# Reading a nanobody interface on acylphosphatase

Our starting design is a 117-residue nanobody (VHH) modeled against an acylphosphatase from Chloroflexota.

Target: MNNNSLLPENKQIHLFIDGRVQEVGFRYFVYDFAQQNGLSGWVRNRSNGQVEVLAEGSTEALTNLLNLVKQGPSSSVVTEIKFEWSDAERRYSQFSMLVTE

Starting nanobody: EVQLVESGGGLVQTGGSLRLSCTASGSISSFGFMGWYRQVPGTQYELVAGILDETITYYEDSVKGRFTISRDNAKNTLYLQMNSLKPEDTGMYYCAGANPKTFRHSWGQGTQVTVSS

In silico complex, binder last:
């Protein structure tokens, strides 16, 4: 049972990332991974200092994203991550960087 | 290649408990995210519980408050404590881990959990 094709392909992860995570290239770091791995959704800075990600795709790609953001780009310090899994909303055709909220 | 082997499944009555274990042939510290997935016949695999490193946990809504995931890197083992079991918890349970450096995923062979009414 080591066939990744058995994993659900229509999932969503919603992430909130704390630490020294703004103005360190974090959004571009996430955006680049999402483009290379076929994820849809968005990434944004929050006014409270967090980075927020909503990504949709396969369980495999989303799990890899979770590992990626735990590391963060080289100039970042990730101190906390909160995440939730759910079924995909399937209303995102691309992955976008959104304005700060 | 790190191999994962599950144990601890079995037949239990409604309301009972089981503790699943997942032992790695290599070091589980090579994995970032690890999780327990279940497949109920006729359905897709569903993530039941996950843990990122040793502290950041996730639970599917249907198991919150009843299941506890934990990870002991020193014992090279991932655990799932399942309490207050219900017939709908019946399924094949798989341990899986994702390597954050290679993006490779490892799966166990599964352990059957059967909850009788």

Numbering runs sequentially along each chain, with no antibody-specific scheme. The nanobody lies across a target helix, running from about T59 to K70, and a neighboring strand. In CDR1, its F33 rests against the target's T63, L66 and F83. CDR2 covers K70 and the strand from F83 to W85, while CDR3 follows the helix past E60, N64 and N67. Framework residues reach T59, W85 and the target's N-terminal stretch.

Every complex here is a model, and every binding outcome is a prediction, not a measurement. Each mutant changes one nanobody residue and is compared with the baseline, the best design up to that point.

## 1. G32F

The nanobody's G32, in CDR1, only grazes the target's N67. Putting phenylalanine here is expected to reduce affinity sharply. The mutant has no reliable pose, so its contacts can't be read, but a large ring may simply not fit so close to the helix.

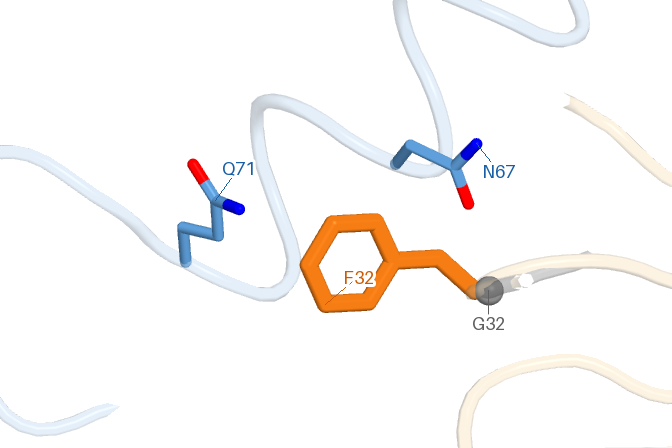
G32F overlaid on the baseline pose near N67 and Q71, with the old side chain gray, the new one orange and target residues blue. In every panel, a dashed line is a polar contact in that particular model; a bond that most other predictions lack is treated as absent in the text.

## 2. A98V

A98, in CDR3, hydrogen-bonds to the target's N67 through its backbone. The change to valine is computed to be unfavorable. That bond survives, but the nanobody's F33 loses the target's F83, and H105 stops packing against T63. The branched side chain probably nudges its neighbors out of place.

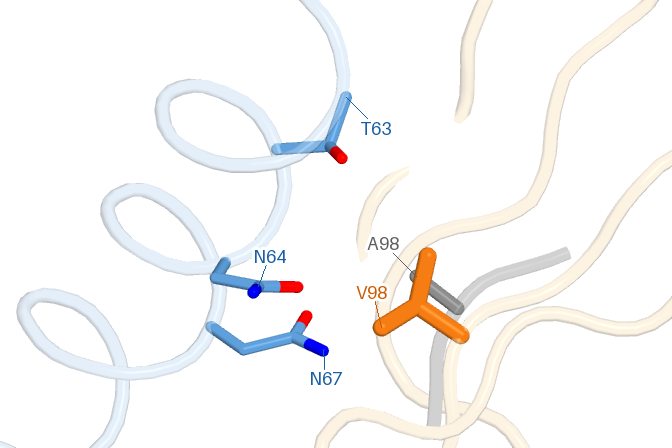
A98V beside the target's T63, N64 and N67.

## 3. F33L

The nanobody's F33 lies against the target's T63, L66 and F83, with a backbone hydrogen bond to N67. Leucine is computed to be highly unfavorable, and no dependable pose emerges. Although still hydrophobic, it may lack the broad, flat face needed to span helix and strand.

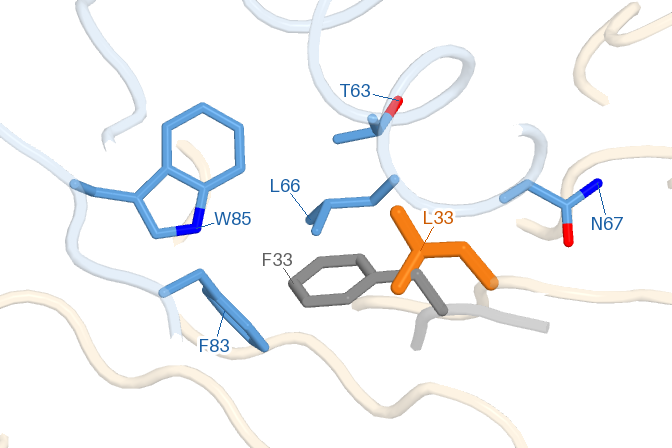
F33L with the target's T63, L66, N67, F83 and W85.

## 4. P100R

P100, in CDR3, packs against the target's N67. Arginine is expected to enhance affinity, and this mutant becomes the baseline.

R100 itself only brushes N67. Elsewhere, the nanobody's N99 gains a backbone hydrogen bond to N67, D53 packs against K70, and H105 trades packing on T63 for a hydrogen bond, while Y37 loses the target's L7. The benefit may be indirect, through a resettled loop.

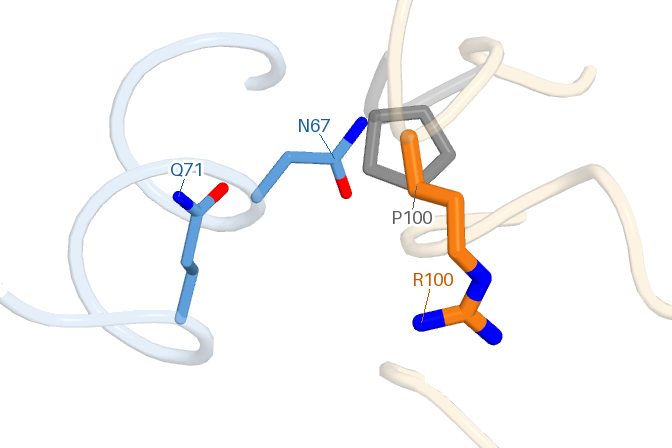
P100R near the target's N67 and Q71.

## 5. R100A

The new R100, with its faint contact to the target's N67, is trimmed to alanine. This is expected to reduce affinity, so arginine stays. A100 skims N67 just as lightly, and the nanobody's L52 loses the target's L66. Arginine seems to offer more than the removal of proline, though the contacts don't reveal what.

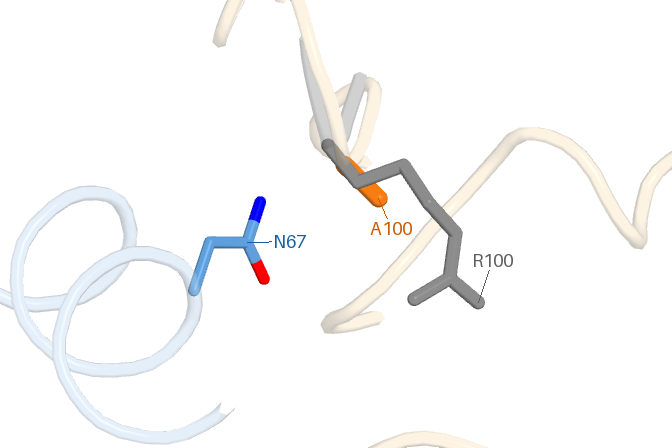
R100A next to the target's N67.

## 6. G32L

Leucine now replaces G32, which scarcely meets the target's N67. The mutation is computed to be strongly unfavorable.

L32 does pack against N67, K70 and Q71, and some contacts appear elsewhere, including a backbone hydrogen bond from R100 to Q71. But CDR2 gives up the D53 salt bridge to K70, the packing of I56 on K70 and the Y58 hydrogen bond to W85. Making room for leucine apparently displaces more valuable interactions.

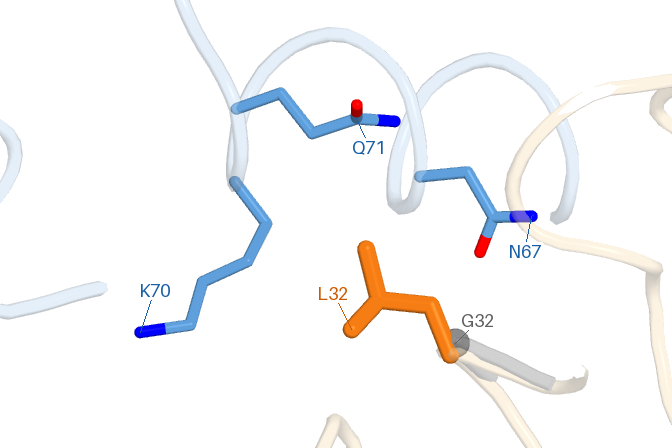
G32L among the target's N67, K70 and Q71.

## 7. D53T

D53, in CDR2, packs against the target's K70 and forms a salt bridge with it. With threonine, affinity is expected to fall. T53 still touches K70, but a neutral side chain cannot pair with the lysine's charge, which is the likely cost. The nanobody's I56 also leaves K70, and Y94 loses the target's M1.

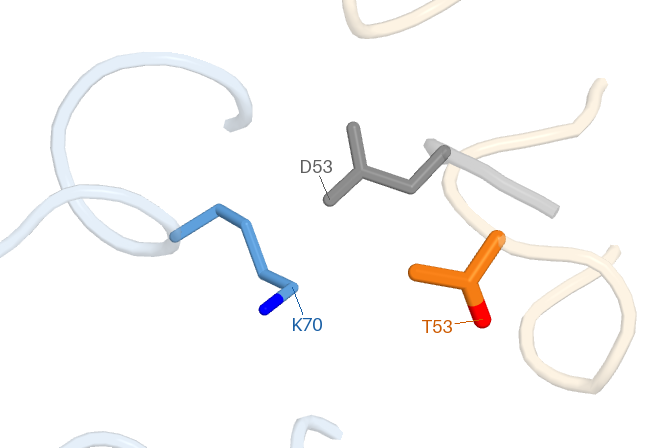
D53T facing the target's K70.

## 8. G32D

Aspartate puts a short, charged side chain at G32, on the fringe of the target's N67. A steep reduction in affinity is expected, and the model finds no convincing pose. Since hydrophobic replacements also fare badly, lack of room is a simpler explanation than charge.

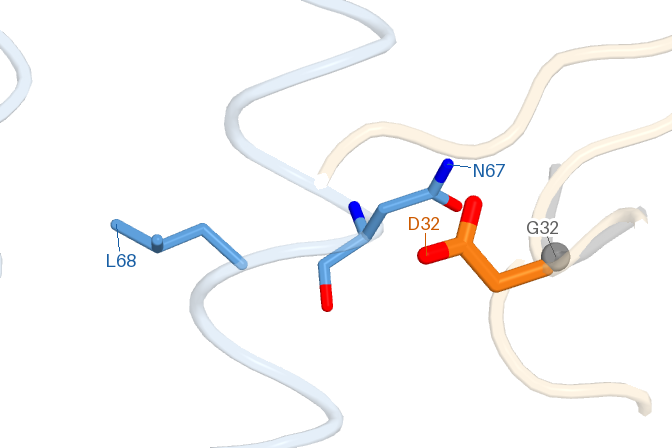
G32D overlaid on the baseline pose, near the target's N67 and L68.

## 9. F33T

Threonine takes the place of the nanobody's F33, removing the ring that meets the target's T63, L66 and F83. This is computed to be very unfavorable and leaves the pose uncertain. A small polar residue presumably leaves much of that hydrophobic patch uncovered.

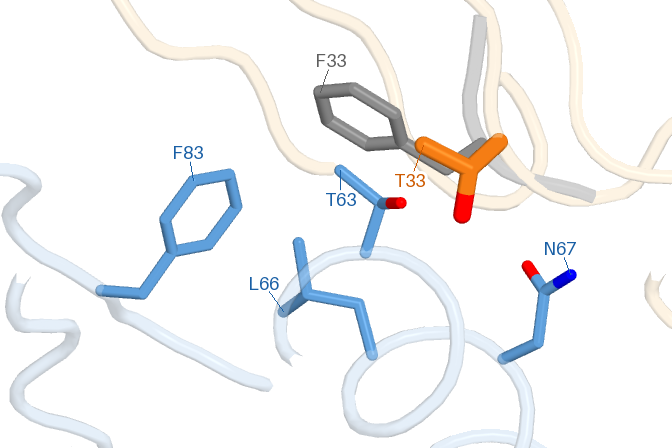
F33T overlaid on the baseline pose, with the target's T63, L66, N67 and F83.

## 10. Y58L

Y58, in CDR2, lies on the target's F83 and W85 and hydrogen-bonds to the W85 backbone. Leucine is expected to reduce affinity.

L58 keeps both packing partners but has no hydroxyl for the hydrogen bond. Framework contacts rearrange, D53 stops packing against K70, and A98 loses its bond to N67. Tyrosine probably suits this strand because it offers a ring and a polar anchor together.

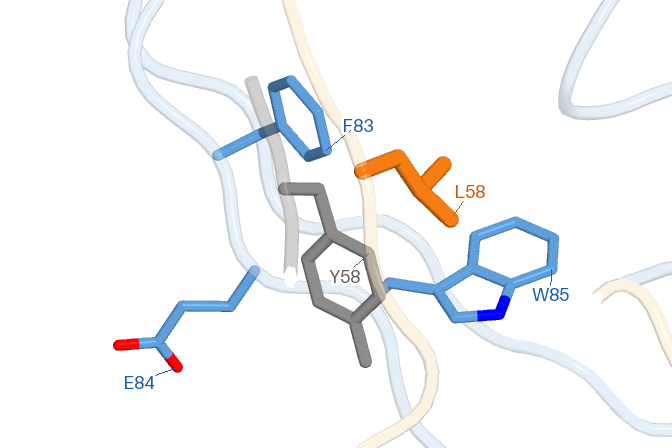
Y58L against the target's F83, E84 and W85.

## 11. F103M

F103, in CDR3, packs against the target's own F33, along with N64 and N67. Methionine is computed to be favorable and joins R100 in the baseline.

M103 holds on to the target's F33 and N64 and adds a backbone hydrogen bond to N64. Its packing on N67 goes, as do the N99 bond to N67 and the Y94 contact with M1. A flexible hydrophobic chain may let the backbone approach the helix more comfortably than a rigid ring does.

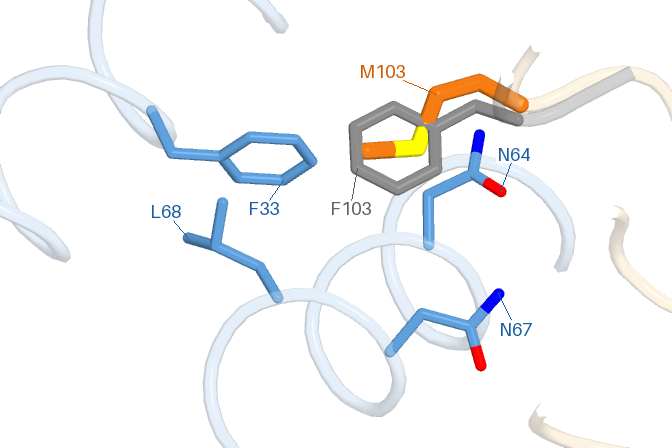
F103M with the target's F33, N64, N67 and L68.

## 12. K101R

K101, in CDR3, has no consistent contact with the target. Swapping it for arginine leaves expected affinity essentially unchanged, and the baseline keeps lysine. R101 finds no lasting partner either, as one might expect when the same charge is kept away from the interface.

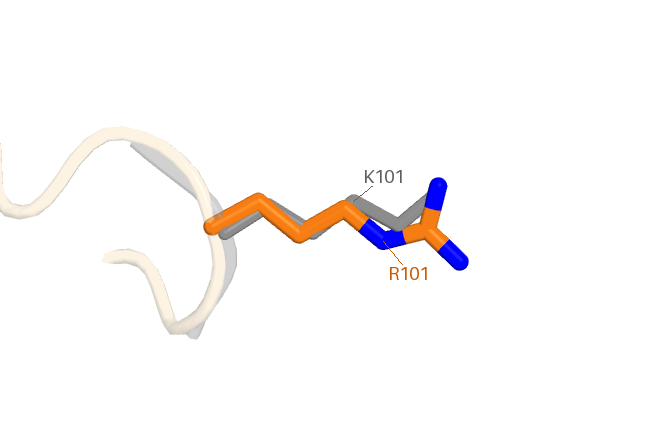
K101R, with no target residue close enough to draw.

## 13. F33V

Valine is tried at the nanobody's F33, where the ring spans the target's T63, L66 and F83. Affinity is expected to drop heavily, and no trustworthy pose is found. Valine is close to threonine in shape but nonpolar, so polarity alone is unlikely to explain the F33T result.

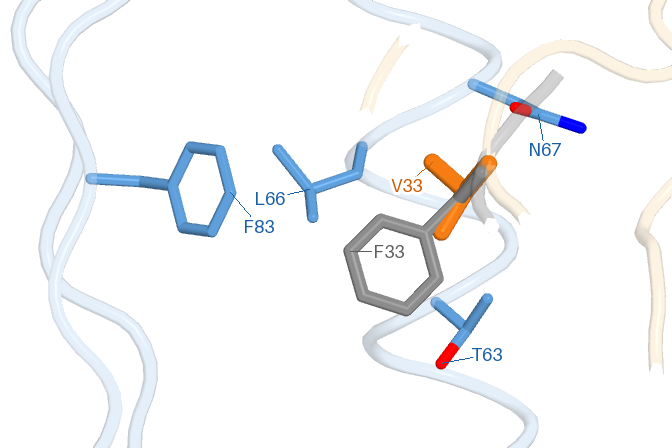
F33V beside the target's T63, L66, N67 and F83.

## 14. G32N

G32, at the edge of the target's N67, becomes asparagine. The computed effect is severely unfavorable, with no well-defined pose. This neutral counterpart of aspartate supports the idea that the side chain itself is the obstacle, whatever its charge.

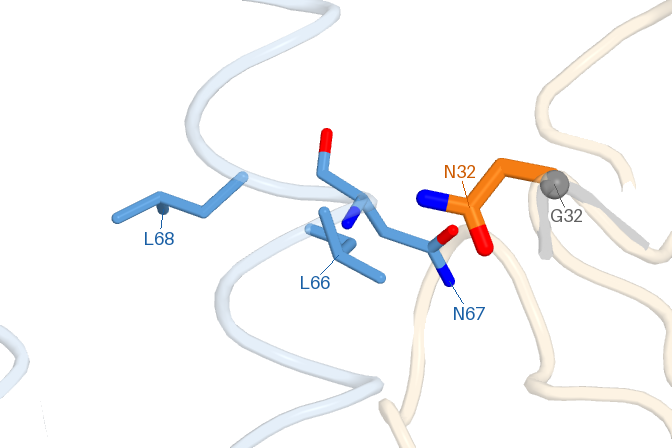
G32N overlaid on the baseline pose, near the target's L66, N67 and L68.

## 15. G32H

Histidine brings a polar ring to G32 and its slight contact with the target's N67. It is expected to reduce affinity greatly, and the placement of the nanobody is again unresolved. Glycine may be needed for its small size, or for backbone angles that other residues adopt poorly.

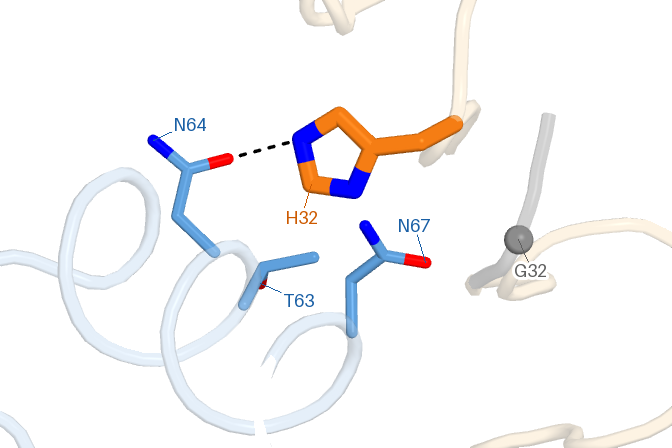
G32H near the target's T63, N64 and N67.

## 16. H105Y

H105, in CDR3, packs against the target's E60 and hydrogen-bonds to T63. Tyrosine is computed to be markedly unfavorable. Y105 packs against both residues, but the hydrogen bond is gone. Its hydroxyl probably sits too far out to replace histidine's ring nitrogen.

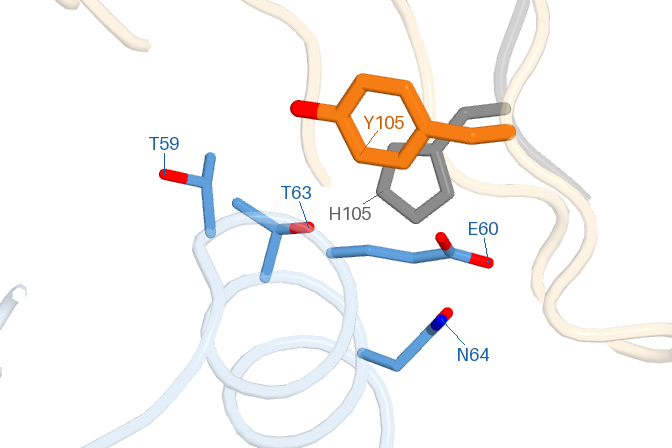
H105Y alongside the target's T59, E60, T63 and N64.

## 17. F33I

Isoleucine replaces the nanobody's F33 over the target's T63, L66 and F83. A large reduction in affinity is expected, and the model cannot place the mutant with any certainty. As with leucine and valine, hydrophobicity seems insufficient without the ring's size and shape.

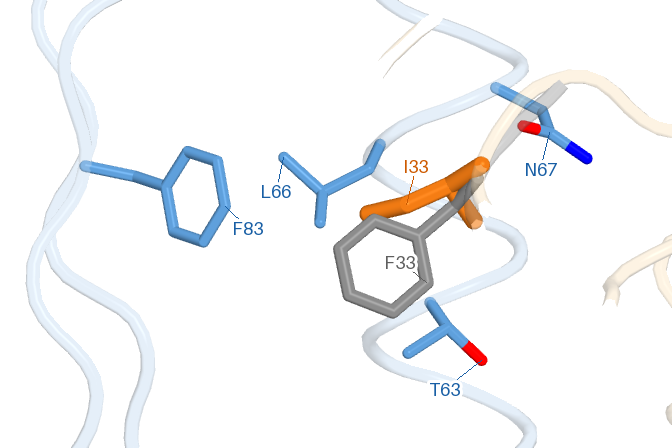
F33I overlaid on the baseline pose, with the target's T63, L66, N67 and F83.

## 18. H105N

Asparagine replaces H105, which touches the target's E60 and hydrogen-bonds to T63. The mutation is expected to enhance affinity and is carried forward.

N105 preserves both interactions and adds a backbone hydrogen bond to E60. A compact amide likely fits the helix better while still reaching T63. In the framework, Q44 and the backbone of Y45 gain hydrogen bonds to the target's K11. The net gain comes even though I56 leaves F83 and the nanobody's D61 moves near the like-charged E84.

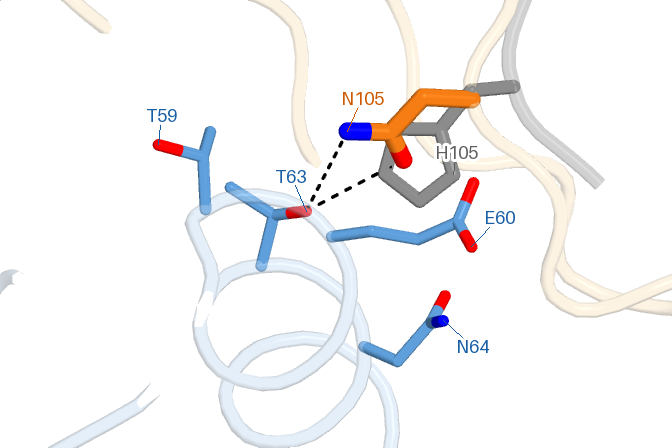
H105N alongside the target's T59, E60, T63 and N64.

## The resulting design

The best design combines P100R, F103M and H105N, all in CDR3. Its interface is modeled with confidence, and its predicted affinity is far higher than that of the starting nanobody.

Final nanobody: EVQLVESGGGLVQTGGSLRLSCTASGSISSFGFMGWYRQVPGTQYELVAGILDETITYYEDSVKGRFTISRDNAKNTLYLQMNSLKPEDTGMYYCAGANRKTMRNSWGQGTQVTVSS

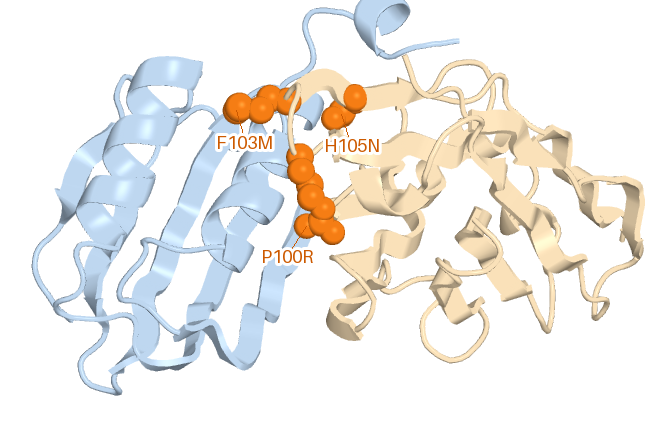
The whole final complex, with the target pale blue, the nanobody pale orange and the side chains that differ from the start as orange spheres.

## What this target wants

The predictions favor phenylalanine at nanobody position 33, bridging the target's T63, L66 and F83, with glycine beside it at 32. In CDR2, they favor an acidic residue at 53 to pair with K70, and tyrosine at 58 to cover F83 and W85 while bonding to the strand's backbone.

Along the helix, the preferred CDR3 has a small alanine at 98 by N67, a flexible methionine at 103 by N64 and the target's F33, and a compact polar asparagine at 105 by E60 and T63. Each makes a backbone hydrogen bond to the target. Arginine is preferred at 100 for reasons that remain unclear, while lysine and arginine do equally well at 101.

The changes to avoid, by these predictions, are bulk at 32 or 98, smaller non-aromatic residues at 33, tyrosine at 105, and swaps that give up the salt bridge at 53 or the hydrogen bond at 58.